Designing an antibody against a Sarcina SH3 domain-containing protein

How does an antibody grip a surface where arginines and tyrosines lie side by side? Arginine offers a positive charge and tyrosine a broad ring, but both carry polar groups that need new partners once water is pushed away. This site, on an SH3 domain-containing protein from an unclassified Sarcina, spreads such residues over strands and loops.

Target sequence: MSEFENNENIINDEELDEVAGGRGSSHHWKTVTCHVQRGYLALRSAPAYKRENELDQIYNGHQFKIRPDKRSGAYVWSKYHGIEGWTNSNYSR

Starting antibody Fv: VH: QVQLQESGPGLVKPSETLSLTCTVSGGSFKGYENSWIRQPPGKGLEWIGYIDGIGITNYNPSLKSRVTISVDTAKNQFSLNLNSVTAADTAVYYCARTYFSEGDDNGFVVKDMVWGQGTPVTVSS VL: DIVMTQSPLSLPVTPGEPASMSCRSSQSLVDSNGNTYLDWYLQKPGQSPQLLIYLASKRASGVSDRFSGSGSGTNFTLKISRVEAEDVGVYYCMQLSPNSDTFGPGTKVDIK

Backbone model:
Amino acid sequence: MSEFENNENIINDEELDEVAGGRGSSHHWKTVTCHVQRGYLALRSAPAYKRENELDQIYNGHQFKIRPDKRSGAYVWSKYHGIEGWTNSNYSR
Amino acid sequence: QVQLQESGPGLVKPSETLSLTCTVSGGSFKGYENSWIRQPPGKGLEWIGYIDGIGITNYNPSLKSRVTISVDTAKNQFSLNLNSVTAADTAVYYCARTYFSEGDDNGFVVKDMVWGQGTPVTVSS
Amino acid sequence: DIVMTQSPLSLPVTPGEPASMSCRSSQSLVDSNGNTYLDWYLQKPGQSPQLLIYLASKRASGVSDRFSGSGSGTNFTLKISRVEAEDVGVYYCMQLSPNSDTFGPGTKVDIK
């Protein structure tokens, strides 16, 4: 049972991507894969469909990060290529 | 307003390569599927293939061995090469640009298209 | 390979009356999110094709609400609630699989 002390501090990488050197709080980032049959999944500046709010385009099979705890409707807070924004969660898993 | 214009020779000899270019004005390639479609005289539409915004191509299996679609982003153009043509390749050739993005607020995809006017190509000796 | 069929191949119409045509695919066109990848195009005489309907039922930008699409799975219908002379042309359905597209043979609509 002595090894449990060290294991209590082990947290998976998805939950601690930015703990070291960051602010004082943990962010629960999860790696997901884009799944679209055609076209792309937009990274958006607001949690709504608008053609003018696209920050970037995520193609099928490409990976990115989401905050499962930060949502607005179908949209989830996401990070792709160093840019943060909203993606429609129906098209990632 | 985005416009597409096909250009290239209207007459190509059998066994040679058909080369066409689509010039996009008033817009860009990023975020689009860029397609070629053809229509033999008096016949229906046939999809040739497309190239997406990151350069991945998809071709009609019946043409795949002879087709290359490519882009020149500096010139805002995409092109079709069809090798080893025969009289069966005589058609009007269209280019098209498709906006295809993940869903509206209900989670369904959104689609929009622009077509070129078409360019007739005859394959003849 | 997905085979697309359309019926009728020729459809004479009378202005002011409704018209209907059908399209079938050899396989289901529905993805895991409920999108049905079926388009309808109109090619008027001497013109490029234009998108009328996408996702089986959504009207493309600028398309009259006289046009409606329906269907799911493998059977699809395009309806014109009130035919106008400008509706003459060939109507094509098209399936969009992940890696290829296939047009149907077309329904030619002419004024009777």

All structures and outcomes here are computed predictions, untested by experiment. Antibody residues carry H: for the heavy chain or L: for the light chain, and target residues have no prefix. Numbering runs sequentially along each chain. Every step mutates the incumbent, the best design so far.

1. What follows from H:Y50N in CDR-H2 together with L:S97L in CDR-L3? Prediction: The pair is predicted to weaken binding greatly, so the starting design remains the incumbent. H:Y50 lies against R38 and hydrogen-bonds to it, whereas the shorter asparagine hardly reaches it. Position L:97 only grazes the target with either side chain. Backbone hydrogen bonds from H:F100 to Y40 and from L:L96 to Q37 also disappear. Losing the ring beside R38 is a plausible cause, though the mutations are not tested separately.

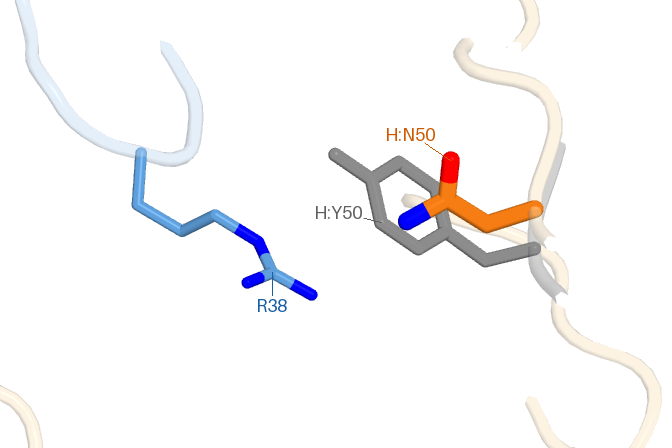
H:Y50N beside R38, with the old side chain in gray, the new one in orange and the target in blue. Dashes in these pictures mark polar contacts in a single prediction; some don't hold up in repeat predictions, and the text doesn't count them.

2. How does the design respond to H:F100I and H:E102D, both in CDR-H3? Prediction: Binding is predicted to strengthen, and this variant becomes the incumbent. Isoleucine rests on R38 and G39 as phenylalanine does, keeping the backbone hydrogen bond with Y40. Aspartate preserves glutamate's salt bridge to R44, its hydrogen bonds to the Y40 and A42 backbones, and its packing against L41 and Y91. Elsewhere, L:Y37 loses touch with R38. Smaller side chains may fit more easily, but the contacts do not explain the gain.

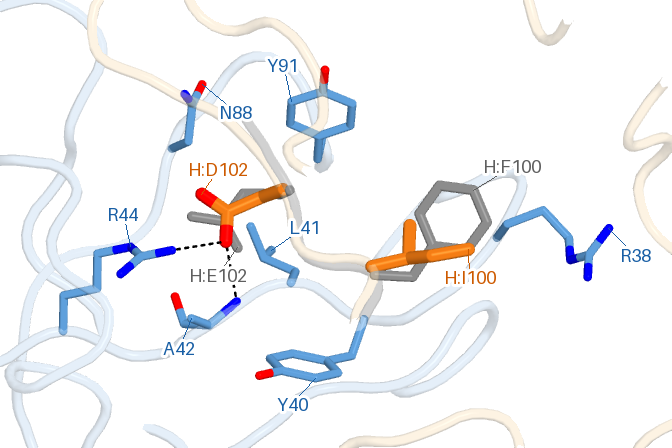
H:E102D and H:F100I with R38, Y40, L41, A42, R44 and Y91.

3. What is the effect of H:N106P and H:G107N in CDR-H3, plus L:Y37W in CDR-L1? Prediction: Together they are predicted to strengthen binding greatly, and all are carried forward. H:N106 has no lasting contact, but proline settles against A74 while its backbone hydrogen-bonds to N88 and N90. H:N107 keeps the backbone bond to Y91 and adds a hydrogen bond to N90. The larger ring of L:W37 covers R38 as well as Q37. Nearby, the H:V109 backbone gains a bond to Y91, the H:D102 backbone trades Y40 for R44, and L:N33 lets go of N90. Proline may steady the loop in a useful shape, but the credit belongs to the whole set.

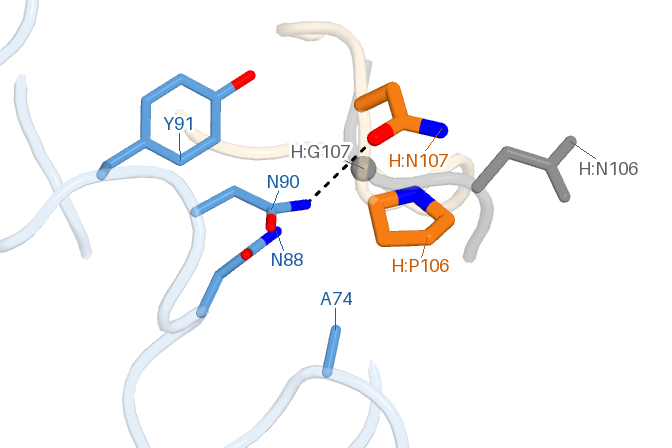
H:N106P and H:G107N with A74, N88, N90 and Y91.

4. What happens with H:E33Y in CDR-H1 and H:P106Y and H:V109E in CDR-H3? Prediction: Much weaker binding is expected, and the incumbent stays. The variant has no reliably modelled placement, so only the old contacts offer clues. H:E33 forms a salt bridge with R38, H:P106 fits against A74, and H:V109 leans on Y91. Removing a charge partner, enlarging the proline and putting an acid against an aromatic ring could each do harm.

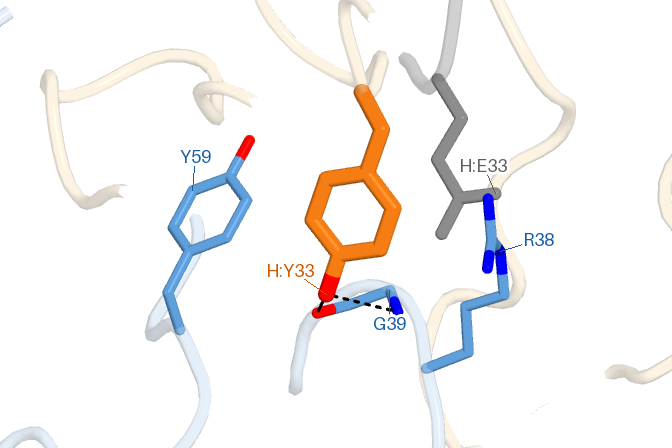
H:E33Y with R38, G39 and Y59.

5. How do H:I54T in CDR-H2 and the reversion L:W37Y affect binding? Prediction: They are predicted to weaken it sharply and are dropped. Threonine still meets Y59, as isoleucine does, though it has less nonpolar surface to offer. Tyrosine at L:37 touches Q37 but no longer R38. The H:D112 salt bridge to R51 and the H:V109 backbone bond to Y91 also go. This fits a useful role for the tryptophan, although H:I54T may share the blame.

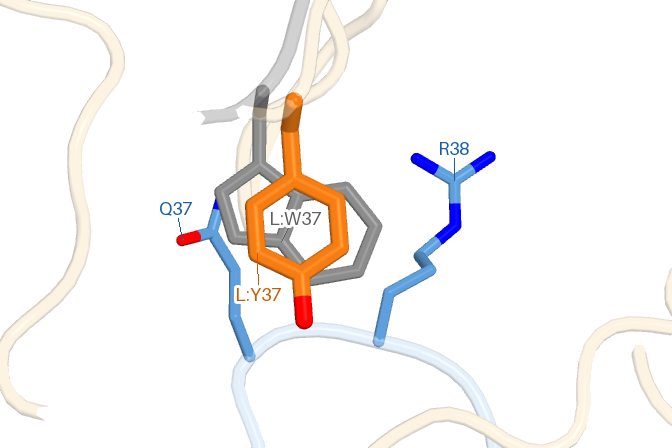
L:W37Y with Q37 and R38.

6. What comes of combining H:E33T, H:D102L and H:V109Y? Prediction: Modelled binding weakens greatly, leaving the incumbent in place. Threonine at H:33 gives up the salt bridge to R38 and the hydrogen bond to the G39 backbone, and H:Y50 also parts from R38. Leucine at H:102 still lies against L41 and Y91 but cannot pair with the charge of R44. Tyrosine at H:109 touches Y91 without the backbone bond. The likeliest reading is that packing cannot replace acids facing these arginines.

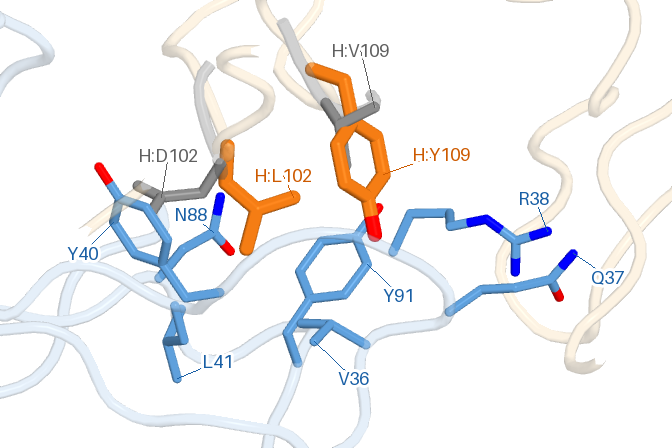
H:D102L and H:V109Y with V36, R38, Y40, L41, N88 and Y91.

7. Where do H:G53E in CDR-H2, H:Y99R in CDR-H3 and L:D31N in CDR-L1 lead? Prediction: This set is predicted to weaken binding substantially and is not kept. H:Y99 lies against R51 and hydrogen-bonds to E54, while arginine there meets Y40 and brings a positive charge close to R51. The antibody shifts on the target, and H:Y32 loses its hydrogen bond to R51. New hydrogen bonds from H:E53 to Y59 and from L:N31 to Q37 do not compensate. Charge repulsion is a reasonable suspect.

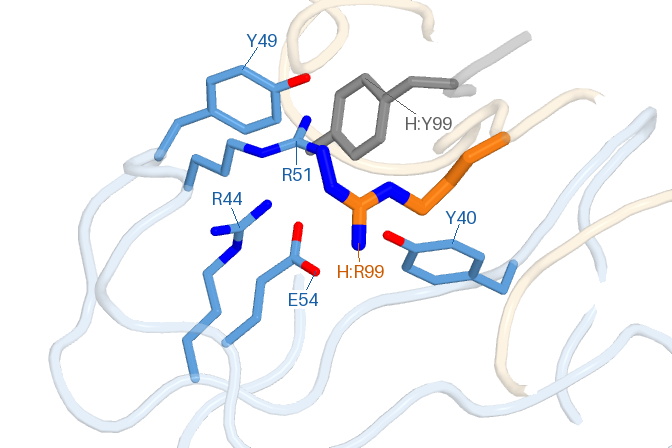
H:Y99R with Y40, R44, Y49, R51 and E54.

8. What results from H:S101T, H:D104P and H:V109M, all in CDR-H3? Prediction: The combination is predicted to strengthen binding and becomes the incumbent. Threonine stays against Y40, exchanging serine's hydrogen bond to R44 for one to the Y40 backbone. Proline rests on Y49 as aspartate does, and may stiffen the loop. Methionine keeps valine's packing and backbone bond with Y91 and is long enough to reach V36 too. Any of these could contribute.

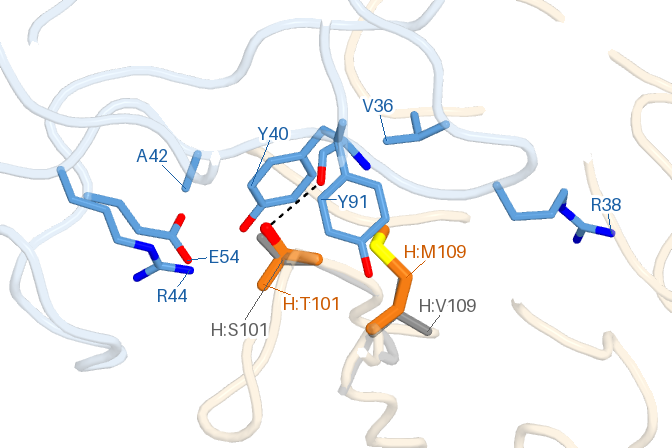
H:S101T and H:V109M with V36, Y40, R44 and Y91.

9. How does the design fare with H:I100Y and H:P106H in CDR-H3 and L:D101Y in CDR-L3? Prediction: Binding is computed to be far weaker, so nothing is adopted. The variant's position on the target is too uncertain to assign contacts. In the incumbent, H:I100 covers R38 and G39, H:P106 sits by A74, N88 and N90, and L:D101 forms a salt bridge with R38. Since the starting design accommodates a ring at H:100, loss of the acid or the proline seems the likelier trouble.

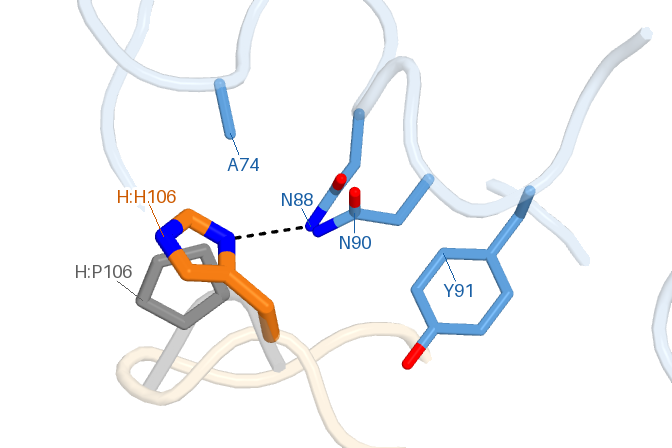
H:P106H with A74, N88, N90 and Y91.

10. What do H:D102Y and L:W37L do together? Prediction: They are predicted to weaken binding greatly, and the incumbent stands. Tyrosine finds contacts with V36, Y40, Y91 and the R38 backbone, but abandons aspartate's links to R44 and the A42 backbone. H:P106 loses its backbone bonds to N88 and N90, suggesting that the bulky ring displaces the loop. Leucine at L:37, like tyrosine in step 5, reaches Q37 but misses R38.

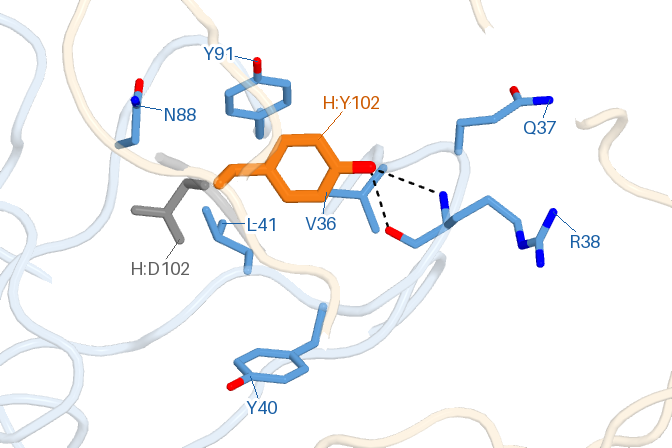
H:D102Y with V36, R38, Y40, L41, N88 and Y91.

11. What follows from H:G31A and H:E33V in CDR-H1, with H:G103S in CDR-H3? Prediction: A large loss of binding is expected, and the variant is set aside. No dependable arrangement of the complex emerges. Valine cannot supply the salt bridge that H:E33 makes with R38, echoing steps 4 and 6. Both glycines only brush the target, H:G31 near Y40, Q57 and Y59 and H:G103 near Y49 and Y75, but they may allow backbone shapes that other residues resist.

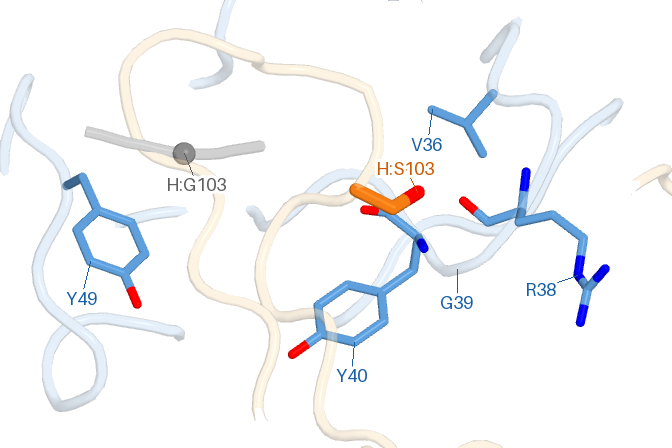
H:G103S, with the variant overlaid on the incumbent's pose, near V36, R38, G39, Y40 and Y49.

12. What is the effect of the adjacent CDR-H3 mutations H:D102G and H:G103F? Prediction: Predicted binding weakens steeply, and neither is retained. Glycine makes only a backbone hydrogen bond with Y40, forfeiting the R44 salt bridge and the packing against L41, N88 and Y91. Phenylalanine at H:103 picks up Y91 and a backbone bond to N88, while H:P106 loses A74 and its own bond to N88. A neighbouring ring apparently cannot stand in for the aspartate.

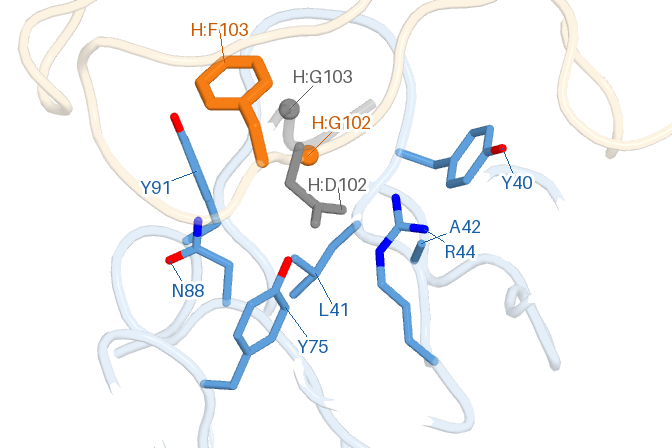
H:D102G and H:G103F with Y40, L41, R44, Y75, N88 and Y91.

13. What happens when H:D102Y is joined by the reversion H:P104D and by L:S32H in CDR-L1? Prediction: The trio is predicted to weaken binding greatly, so the incumbent is unchanged. Tyrosine again sacrifices the R44 salt bridge, and H:P106 again loses its bonds to N88 and N90. Histidine at L:32 drops serine's hydrogen bond to R93. H:D104 gains contacts with A48, Y75 and the Y49 backbone without rescuing the design. The resemblance to step 10 points toward H:D102Y, though it is never tested alone.

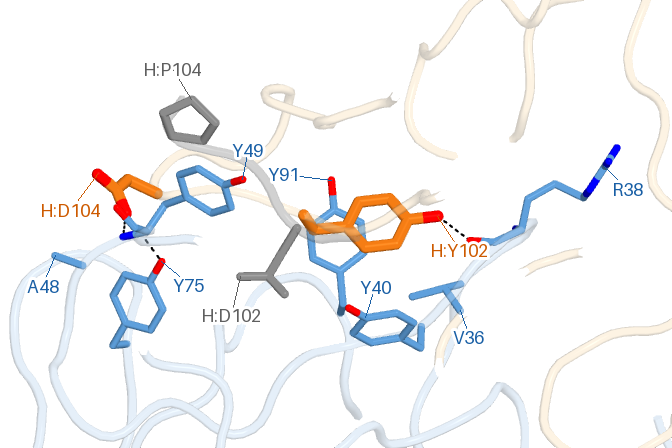
H:D102Y and H:P104D with V36, R38, Y40, A48, Y49, Y75 and Y91.

14. How does binding respond to H:T101I and H:M109L in CDR-H3? Prediction: It is predicted to weaken greatly, and both are discarded. Isoleucine touches Y40 and Y49 but lacks the hydroxyl with which threonine bonds to the Y40 backbone. Leucine stays against Y91, yet loses V36 and the backbone bond to Y91, which H:F108 now makes. H:Y99 and H:V110 also lose contacts with Y49. Modest substitutions seem able to unsettle much of this loop.

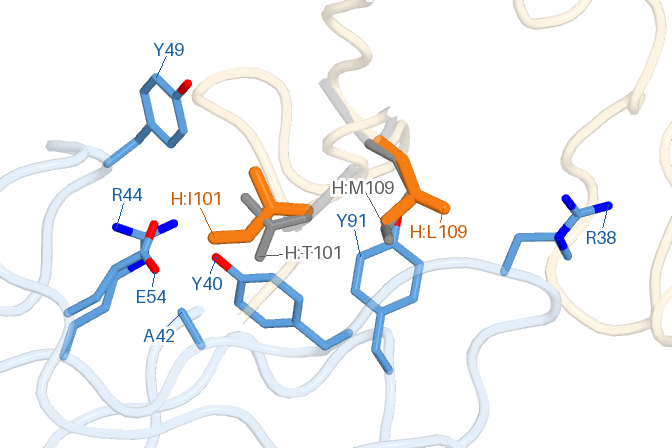
H:T101I and H:M109L with R38, Y40, R44, Y49 and Y91.

15. What comes of H:Y32R in CDR-H1, H:M109E in CDR-H3 and L:S97I in CDR-L3? Prediction: Far weaker binding is computed, and the incumbent holds. The variant cannot be placed with confidence, so any explanation is tentative. H:Y32 sits at the fringe of R51 and Y59, where arginine could be repelled. Glutamate puts a charge where methionine lies against V36 and Y91, recalling step 4. L:S97 bonds to R38 through its backbone, and isoleucine might crowd that contact.

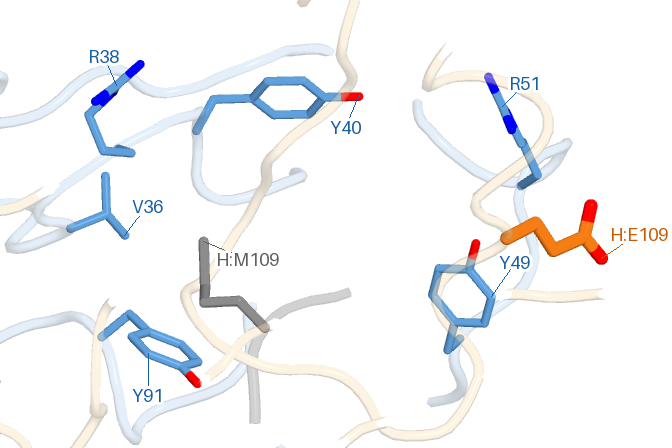
H:M109E, with the variant overlaid on the incumbent's pose, near V36, R38, Y40 and Y91.

The best design overall is the incumbent from step 8, which is predicted to bind far more strongly than the start and has a confidently modelled interface. It carries H:F100I, H:S101T, H:E102D, H:D104P, H:N106P, H:G107N, H:V109M and L:Y37W.

Final antibody Fv: VH: QVQLQESGPGLVKPSETLSLTCTVSGGSFKGYENSWIRQPPGKGLEWIGYIDGIGITNYNPSLKSRVTISVDTAKNQFSLNLNSVTAADTAVYYCARTYITDGPDPNFMVKDMVWGQGTPVTVSS VL: DIVMTQSPLSLPVTPGEPASMSCRSSQSLVDSNGNTWLDWYLQKPGQSPQLLIYLASKRASGVSDRFSGSGSGTNFTLKISRVEAEDVGVYYCMQLSPNSDTFGPGTKVDIK

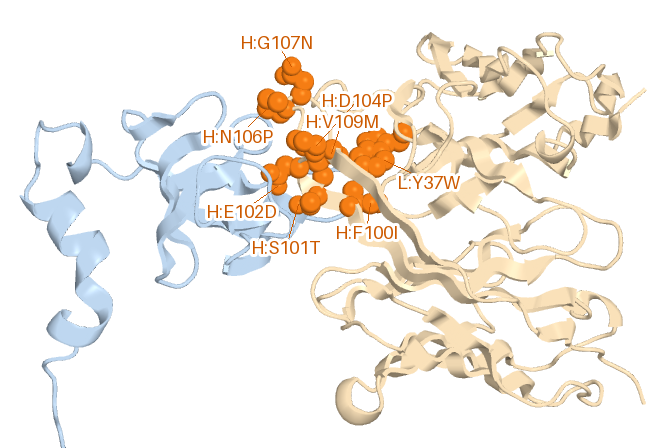
The whole final complex, with the target in pale blue, the antibody in pale orange and the side chains that differ from the start as orange spheres.

What, then, does this target want? Because the mutations come in groups, each preference is an inference. The predictions favor acids opposite its arginines: H:E33 and L:D101 at R38, H:D102 at R44 and H:D112 at R51. They also favor aromatic rings alongside those charges, with H:Y50 and L:W37 against R38 and H:Y99 against R51.

CDR-H3 carries much of the interface. Here the predictions favor isoleucine at H:100 over R38 and G39, a small hydroxyl-bearing residue at H:101 beside Y40, and a flexible nonpolar side chain at H:109 spanning V36 and Y91. Prolines at H:104 and H:106 suit Y49 and A74, while asparagine at H:107 belongs to the set with the largest predicted gain.

The predictions argue against removing the acids at H:33 and H:102, shrinking the rings around R38, adding positive charge near R51, placing glutamate at H:109 or replacing H:P106 with an aromatic residue. In these variants, new contacts elsewhere do not make up for a lost salt bridge to R38 or R44.